A lone proline sits among the mostly helical residues of this site on a Desulfovibrionaceae molybdenum-binding protein (HTH domain). The binder is a nanobody. All structures and outcomes here come from a structure prediction model rather than measurement, so real binding may differ.

Target sequence: MKQERFKLRLKLWIDADGENAFGPGSAALLKGVEETGSLAGAARALGMSYRAAWGRVRKIEARLGEAVLRKRGGNKAGYELTARGHAMLVAYEALFEEMDTLAQARFQELFASPESAGRVRDE

Starting nanobody: QVQLVESGGGLVQAGDSLRLSCAASGRVFRALRMGWFRQAPGKERERVASIIRFLFRTDYADSVKGRFTISRDNAKRTLYLQMNTLKPEDTAVYYCAANWLGKYAYWGQGTQVTVSS

Predicted structure:
């Protein structure tokens, strides 16, 4: 069959009062903090400056009205997700996976197979 | 407890294409970064390609840029490596890997790719 020349990429973000509150970049950054145990590690994993990573954290927190990072306890320096930051990440992950799965299936039906568009129409 | 399983390797001729697949457990597939590595006999394991979750941002080794494409299928929890215009120097065992705690901590068993001239 013919080569898949076209690919669907889904970008999903959540607005608060008309402003971007949480999206792909926010999710990637918080996931990076979860994995590396620091904002510096997350920034490095994403190819961002540390300053840019903090700027993004501050925007997320401003839109949410809550902290999403806190300093790690004990003898280690760095940051970890707050309960709110973790909850936002988990919810976004679930929503993104569910919507991407649906969108990919519908993309194949509507764009990659012209026959699909005519199969169920009888009006 | 198998968490990453590669498939799709084989013997092909130079100029051919091959697609590798990596089936992942749900937990491992949620890693921020996943990638493909390869190791030829007598050489160090090298990064071939990686992809960051959510952003569709990819990185490739210079030797494969323009020929190889990494992608994810979230519904199938599968990572792919599309390898086009294969060369004998691409001969290696190819490994799927996932990042955790700042390093690639999860690895598959590997799949052999052999490219003859």

Numbering runs sequentially along each chain, not by an antibody scheme. Each variant is built on and compared with the current lead, initially the starting nanobody.

## Positions 30 and 55

Q: The binder's CDR1 Arg30 forms a salt bridge with target Glu97, and its CDR2 Leu55 rests on target Pro24 and Ala28. What follows from p.Arg30Ser with p.Leu55Thr?

A: Predicted binding is far weaker, and no reliable pose emerges. Losing a charge pair, a nonpolar contact or both could be responsible.

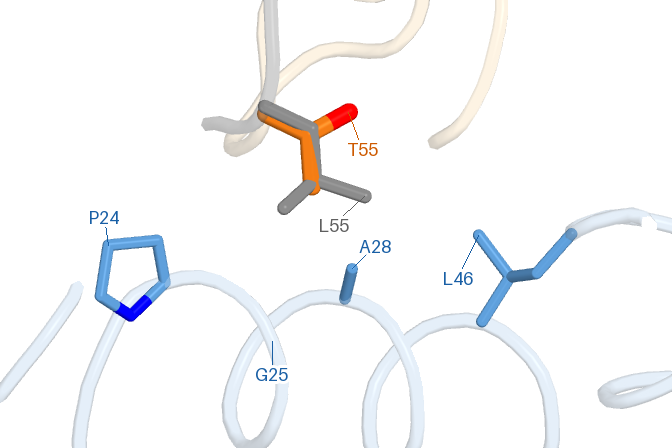
The p.Leu55Thr replacement, overlaid on the earlier pose, with the old side chain gray, the new one orange and target Pro24, Gly25, Ala28 and Leu46 blue. Each close-up shows one of several predicted models, with close polar atoms joined by dashes; the text goes by what most predictions agree on, which may be fewer bonds.

## Positions 32 and 54

Q: In CDR1, Leu32 contacts target Ala28, Lys31 and Leu46, and its backbone hydrogen-bonds to Glu35. In CDR2, Phe54 nestles among target Pro24, Ala27, Ala28, Tyr92, Glu93 and Phe96. How do p.Leu32Val and p.Phe54Trp fare together?

A: This is a much poorer predicted binder, with uncertain placement. Both replacements remain hydrophobic, suggesting that shape matters at one or both positions.

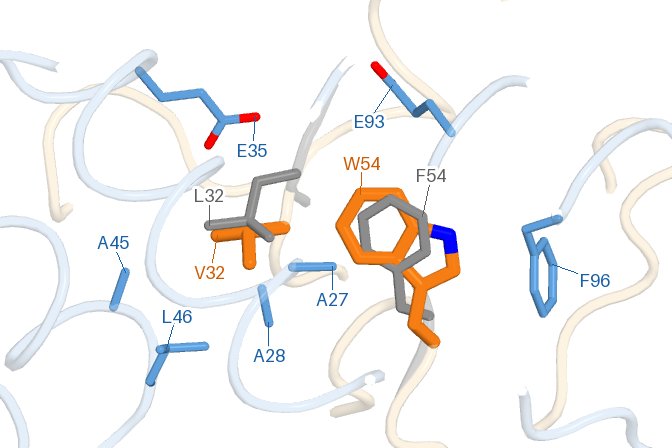
The p.Leu32Val and p.Phe54Trp replacements near target Ala28, Leu46 and Phe96.

## Position 101

Q: CDR3's Leu101 shares a backbone-to-backbone hydrogen bond with target Glu35. What does p.Leu101Gly do?

A: It is predicted to be beneficial, and the variant becomes the current lead. Gly101 only grazes target Glu35 and Thr36, so the contacts do not explain the gain. Glycine may let the loop settle more comfortably.

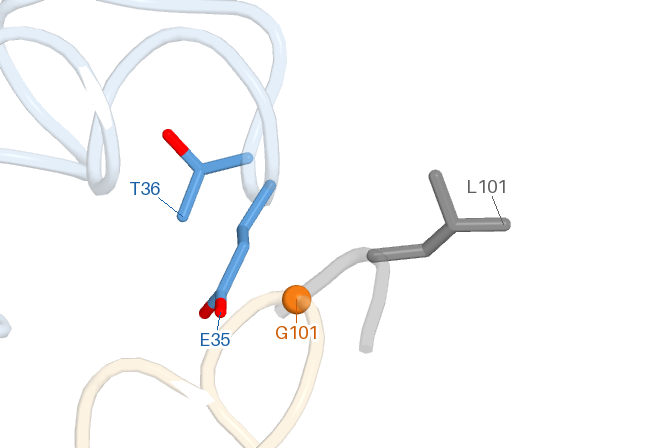
The p.Leu101Gly replacement beside target Glu35 and Thr36.

## Positions 30 and 57

Q: Binder Arg30 pairs with target Glu97, while CDR2's Arg57 hydrogen-bonds to the backbone of target Leu46. What comes of p.Arg30Val plus p.Arg57Tyr?

A: Predicted binding is much weaker. Val30 brushes target Lys31 and Glu35, and Tyr57 finds no stable partner. The lost polar interactions may matter, but the two effects cannot be separated.

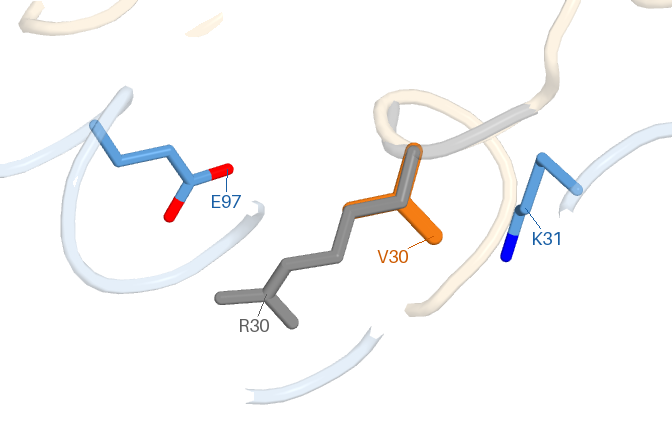
The p.Arg30Val replacement with target Lys31 and Glu97.

## Position 56

Q: Phe56 in CDR2 lies against target Arg9 and Phe96. How does p.Phe56Asp compare?

A: The replacement is predicted to be neutral and is not kept. Asp56 stays against Arg9 and forms a salt bridge with it, which plausibly offsets the lost aromatic contact with Phe96.

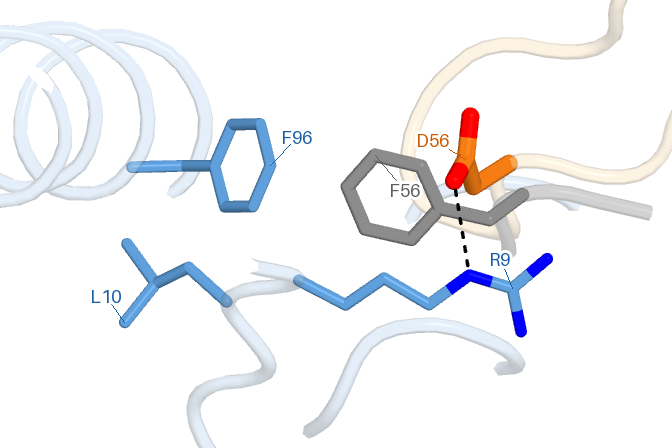
The p.Phe56Asp replacement near target Arg9, Leu10 and Phe96.

## Position 32

Q: Binder Leu32 meets target Ala28, Lys31 and Leu46, with a backbone hydrogen bond to Glu35. What is the effect of p.Leu32Glu?

A: It is predicted to be strongly deleterious. The nanobody has no dependable pose, probably because a carboxylate is costly to bury against nonpolar residues near the acidic Glu35.

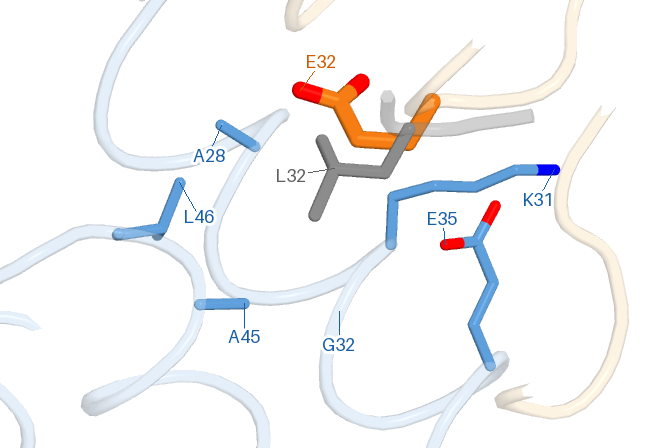
The p.Leu32Glu replacement among target Ala28, Lys31, Glu35 and Leu46.

## Position 52

Q: CDR2's Ile52 leans on target Leu46. What happens with p.Ile52Met?

A: Predicted binding is essentially unchanged, and the current lead stands. Met52 keeps the Leu46 contact, while binder Leu32 loses its own and binder Trp100 gains one with target Lys31. Another nonpolar side chain apparently serves equally well.

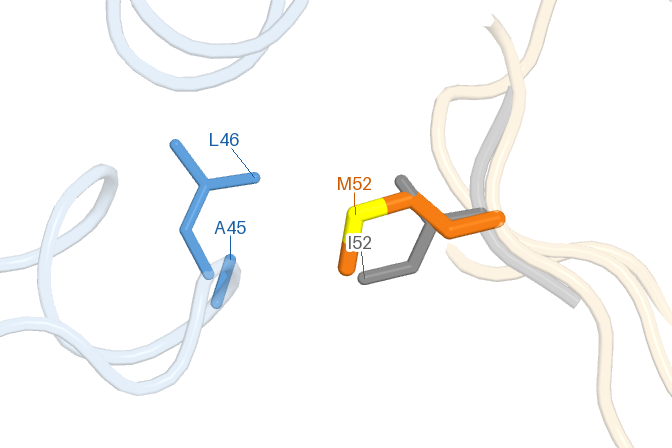
The p.Ile52Met replacement beside target Ala45 and Leu46.

## Positions 28 and 33

Q: Within CDR1, Val28 has no consistent target contact, and Arg33 hydrogen-bonds to the backbone of target Ala45. Where do p.Val28Ala and p.Arg33Ile take the design?

A: The variant is a better predicted binder, and both replacements join Gly101 in the current lead. Ala28 still lacks a steady partner and Ile33 only skims Ala45. That hydrogen bond seems dispensable, but the contacts reveal neither why the pair helps nor which replacement is responsible.

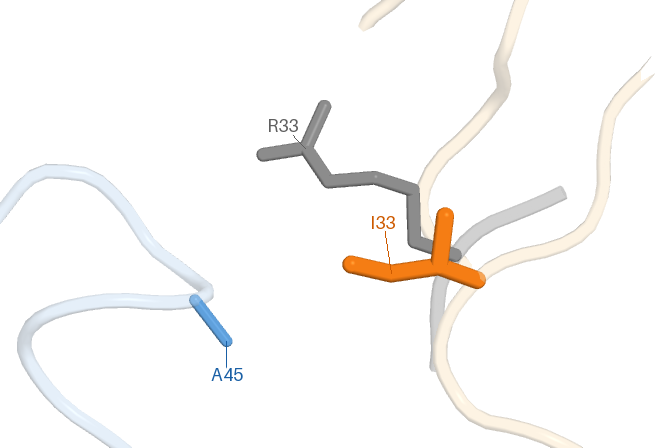
The p.Arg33Ile replacement next to target Ala45.

## Position 54

Q: Binder Phe54 spans two helical stretches of the target, with Pro24, Ala27 and Ala28 on one and Tyr92, Glu93 and Phe96 on the other. What does p.Phe54Ile bring?

A: Far weaker predicted binding results. Ile54 touches Pro24, Ala27, Ala28 and Lys31 but misses the second stretch, probably for lack of reach. Binder Arg53 and Ala75 also lose their packing against target Glu93 and Thr101, respectively. A salt bridge from binder Arg30 to target Glu97 and a backbone hydrogen bond from binder Gly101 to target Glu35 appear, evidently without compensating.

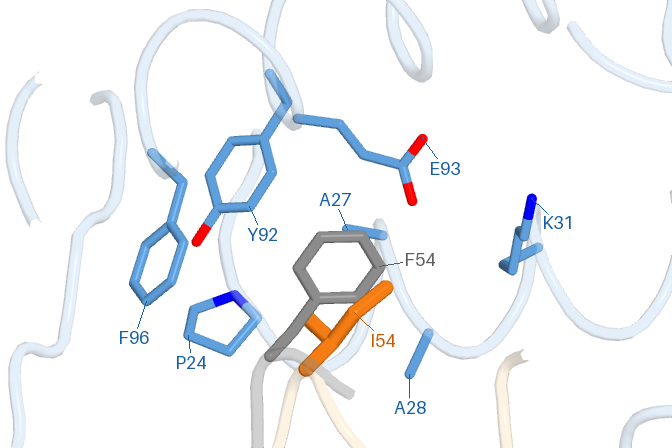
The p.Phe54Ile replacement among target Pro24, Ala28, Tyr92 and Phe96.

## Position 52, arginine

Q: Binder Ile52 sits against target Leu46. How does the design respond to p.Ile52Arg?

A: It becomes a far poorer predicted binder and cannot be placed with confidence. A long, charged side chain likely makes a bad neighbour for leucine.

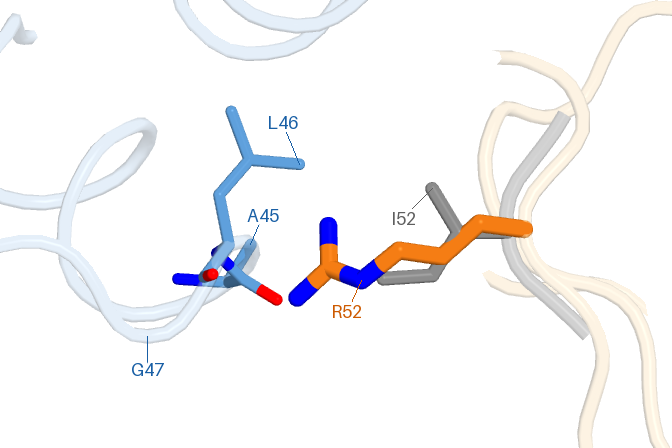
The p.Ile52Arg replacement, overlaid on the earlier pose, near target Ala45, Leu46 and Gly47.

## Position 54, asparagine

Q: The ring of binder Phe54 reaches from target Pro24 and Ala28 across to Tyr92 and Phe96. What about p.Phe54Asn?

A: The replacement is predicted to be highly deleterious. Asn54 retains only Phe96, and binder Arg53 no longer packs against target Glu93. A small polar amide presumably leaves this largely nonpolar space unfilled.

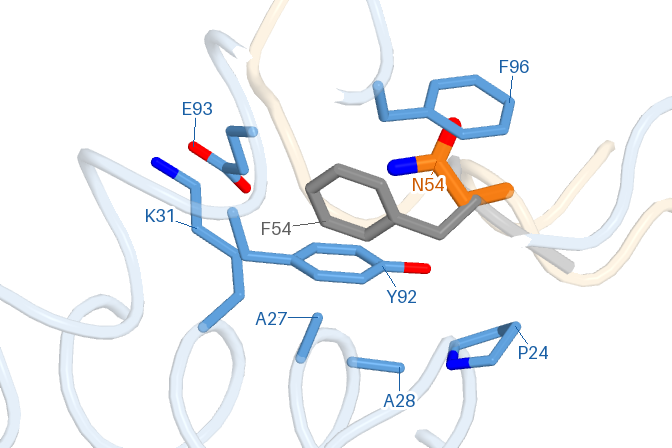
The p.Phe54Asn replacement with target Pro24, Tyr92, Glu93 and Phe96.

## Position 33

Q: Binder Ile33 makes only glancing contact with target Ala45. What is expected of p.Ile33Asn?

A: Predicted binding is far weaker, with no trustworthy pose. So light a contact cannot explain this. Perhaps isoleucine and the original arginine both supply an aliphatic surface that asparagine lacks.

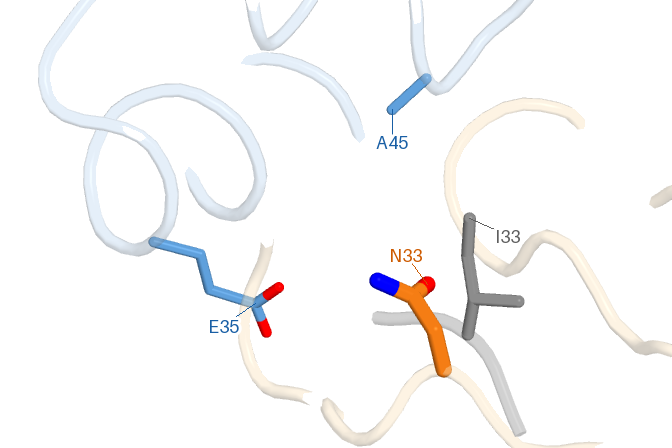
The p.Ile33Asn replacement, overlaid on the earlier pose, with target Glu35 and Ala45.

## Positions 54 and 57

Q: Binder Phe54 bridges the two helical stretches, and binder Arg57 hydrogen-bonds to target Leu46's backbone. How does p.Phe54Ile combine with p.Arg57Tyr?

A: The pair yields a much poorer predicted binder whose position is unresolved. Since p.Phe54Ile alone causes a large drop, it could account for this one, leaving tyrosine's role unknown.

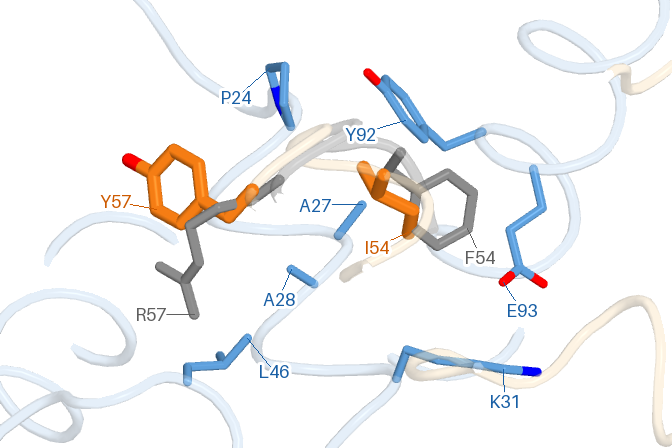
The p.Phe54Ile and p.Arg57Tyr replacements near target Pro24, Ala28, Leu46 and Tyr92.

## Position 52, asparagine

Q: Binder Ile52 has target Leu46 as its packing partner. What does p.Ile52Asn change?

A: Predicted binding becomes much weaker, and no convincing pose is found. With methionine tolerated and both arginine and asparagine disfavored, hydrophobicity appears to matter more here than length.

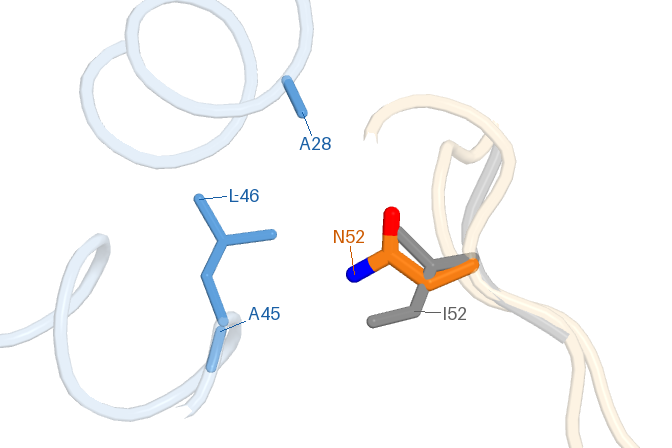
The p.Ile52Asn replacement, overlaid on the earlier pose, near target Ala28, Ala45 and Leu46.

## Positions 53 and 102

Q: CDR2's Arg53 lies along target Glu93 and forms salt bridges with it and Glu97, close to the like-charged target Lys31. CDR3's Gly102 just reaches target Thr36. What results from p.Arg53Ser with p.Gly102Leu?

A: Together they are predicted to be severely deleterious. Ser53 merely brushes target Ala28, while Leu102 settles against target Thr36 and Gly41. The lost salt bridges are a plausible cause, although leucine could also strain CDR3.

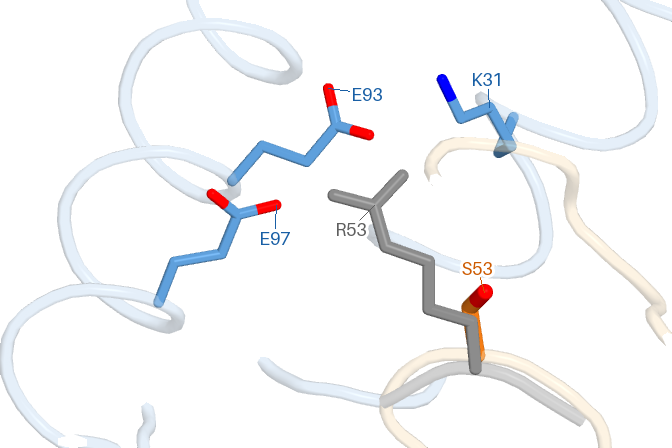
The p.Arg53Ser replacement with target Lys31, Glu93 and Glu97.

## Position 57

Q: Binder Arg57 donates a hydrogen bond to the backbone of target Leu46. How does p.Arg57Lys fare?

A: Predicted binding stays about level, and the current lead keeps arginine. Lys57 hardly contacts Leu46, suggesting that the hydrogen bond is optional, at least when the positive charge remains.

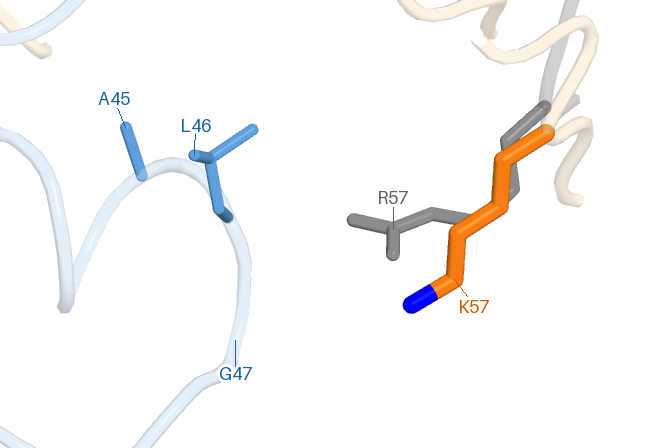
The p.Arg57Lys replacement beside target Ala45, Leu46 and Gly47.

## The resulting design

The best design carries p.Val28Ala, p.Arg33Ile and p.Leu101Gly. It is a far better predicted binder than the starting nanobody, and its interface is confidently modelled.

Final sequence: QVQLVESGGGLVQAGDSLRLSCAASGRAFRALIMGWFRQAPGKERERVASIIRFLFRTDYADSVKGRFTISRDNAKRTLYLQMNTLKPEDTAVYYCAANWGGKYAYWGQGTQVTVSS

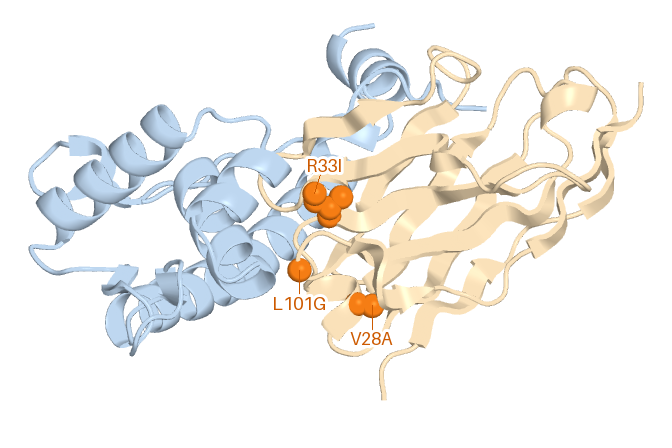
The whole final complex, with the target pale blue, the binder pale orange and the side chains that differ from the start as orange spheres.

The predictions favor a hydrophobic core on the binder: phenylalanine at 54 to span the helical stretches, leucine at 32 against target Ala28 and Lys31, and isoleucine or methionine at 52 against target Leu46. Binder Leu55 and Trp100 extend this packing.

Around that core, the modelled binder meets acidic target residues with arginines: Arg53 pairs with Glu93 and Glu97, Arg30 now with Glu93, and framework Arg77 with Glu97. Keeping them looks prudent, though none is tested alone. Binder position 56 accepts phenylalanine or aspartate, and 57 arginine or lysine. Glycine at 101 is favored, as is alanine at 28 together with isoleucine at 33.

The predictions argue against trading the ring at 54 for a smaller side chain, putting glutamate at 32, making 52 polar or charged, and placing asparagine at 33.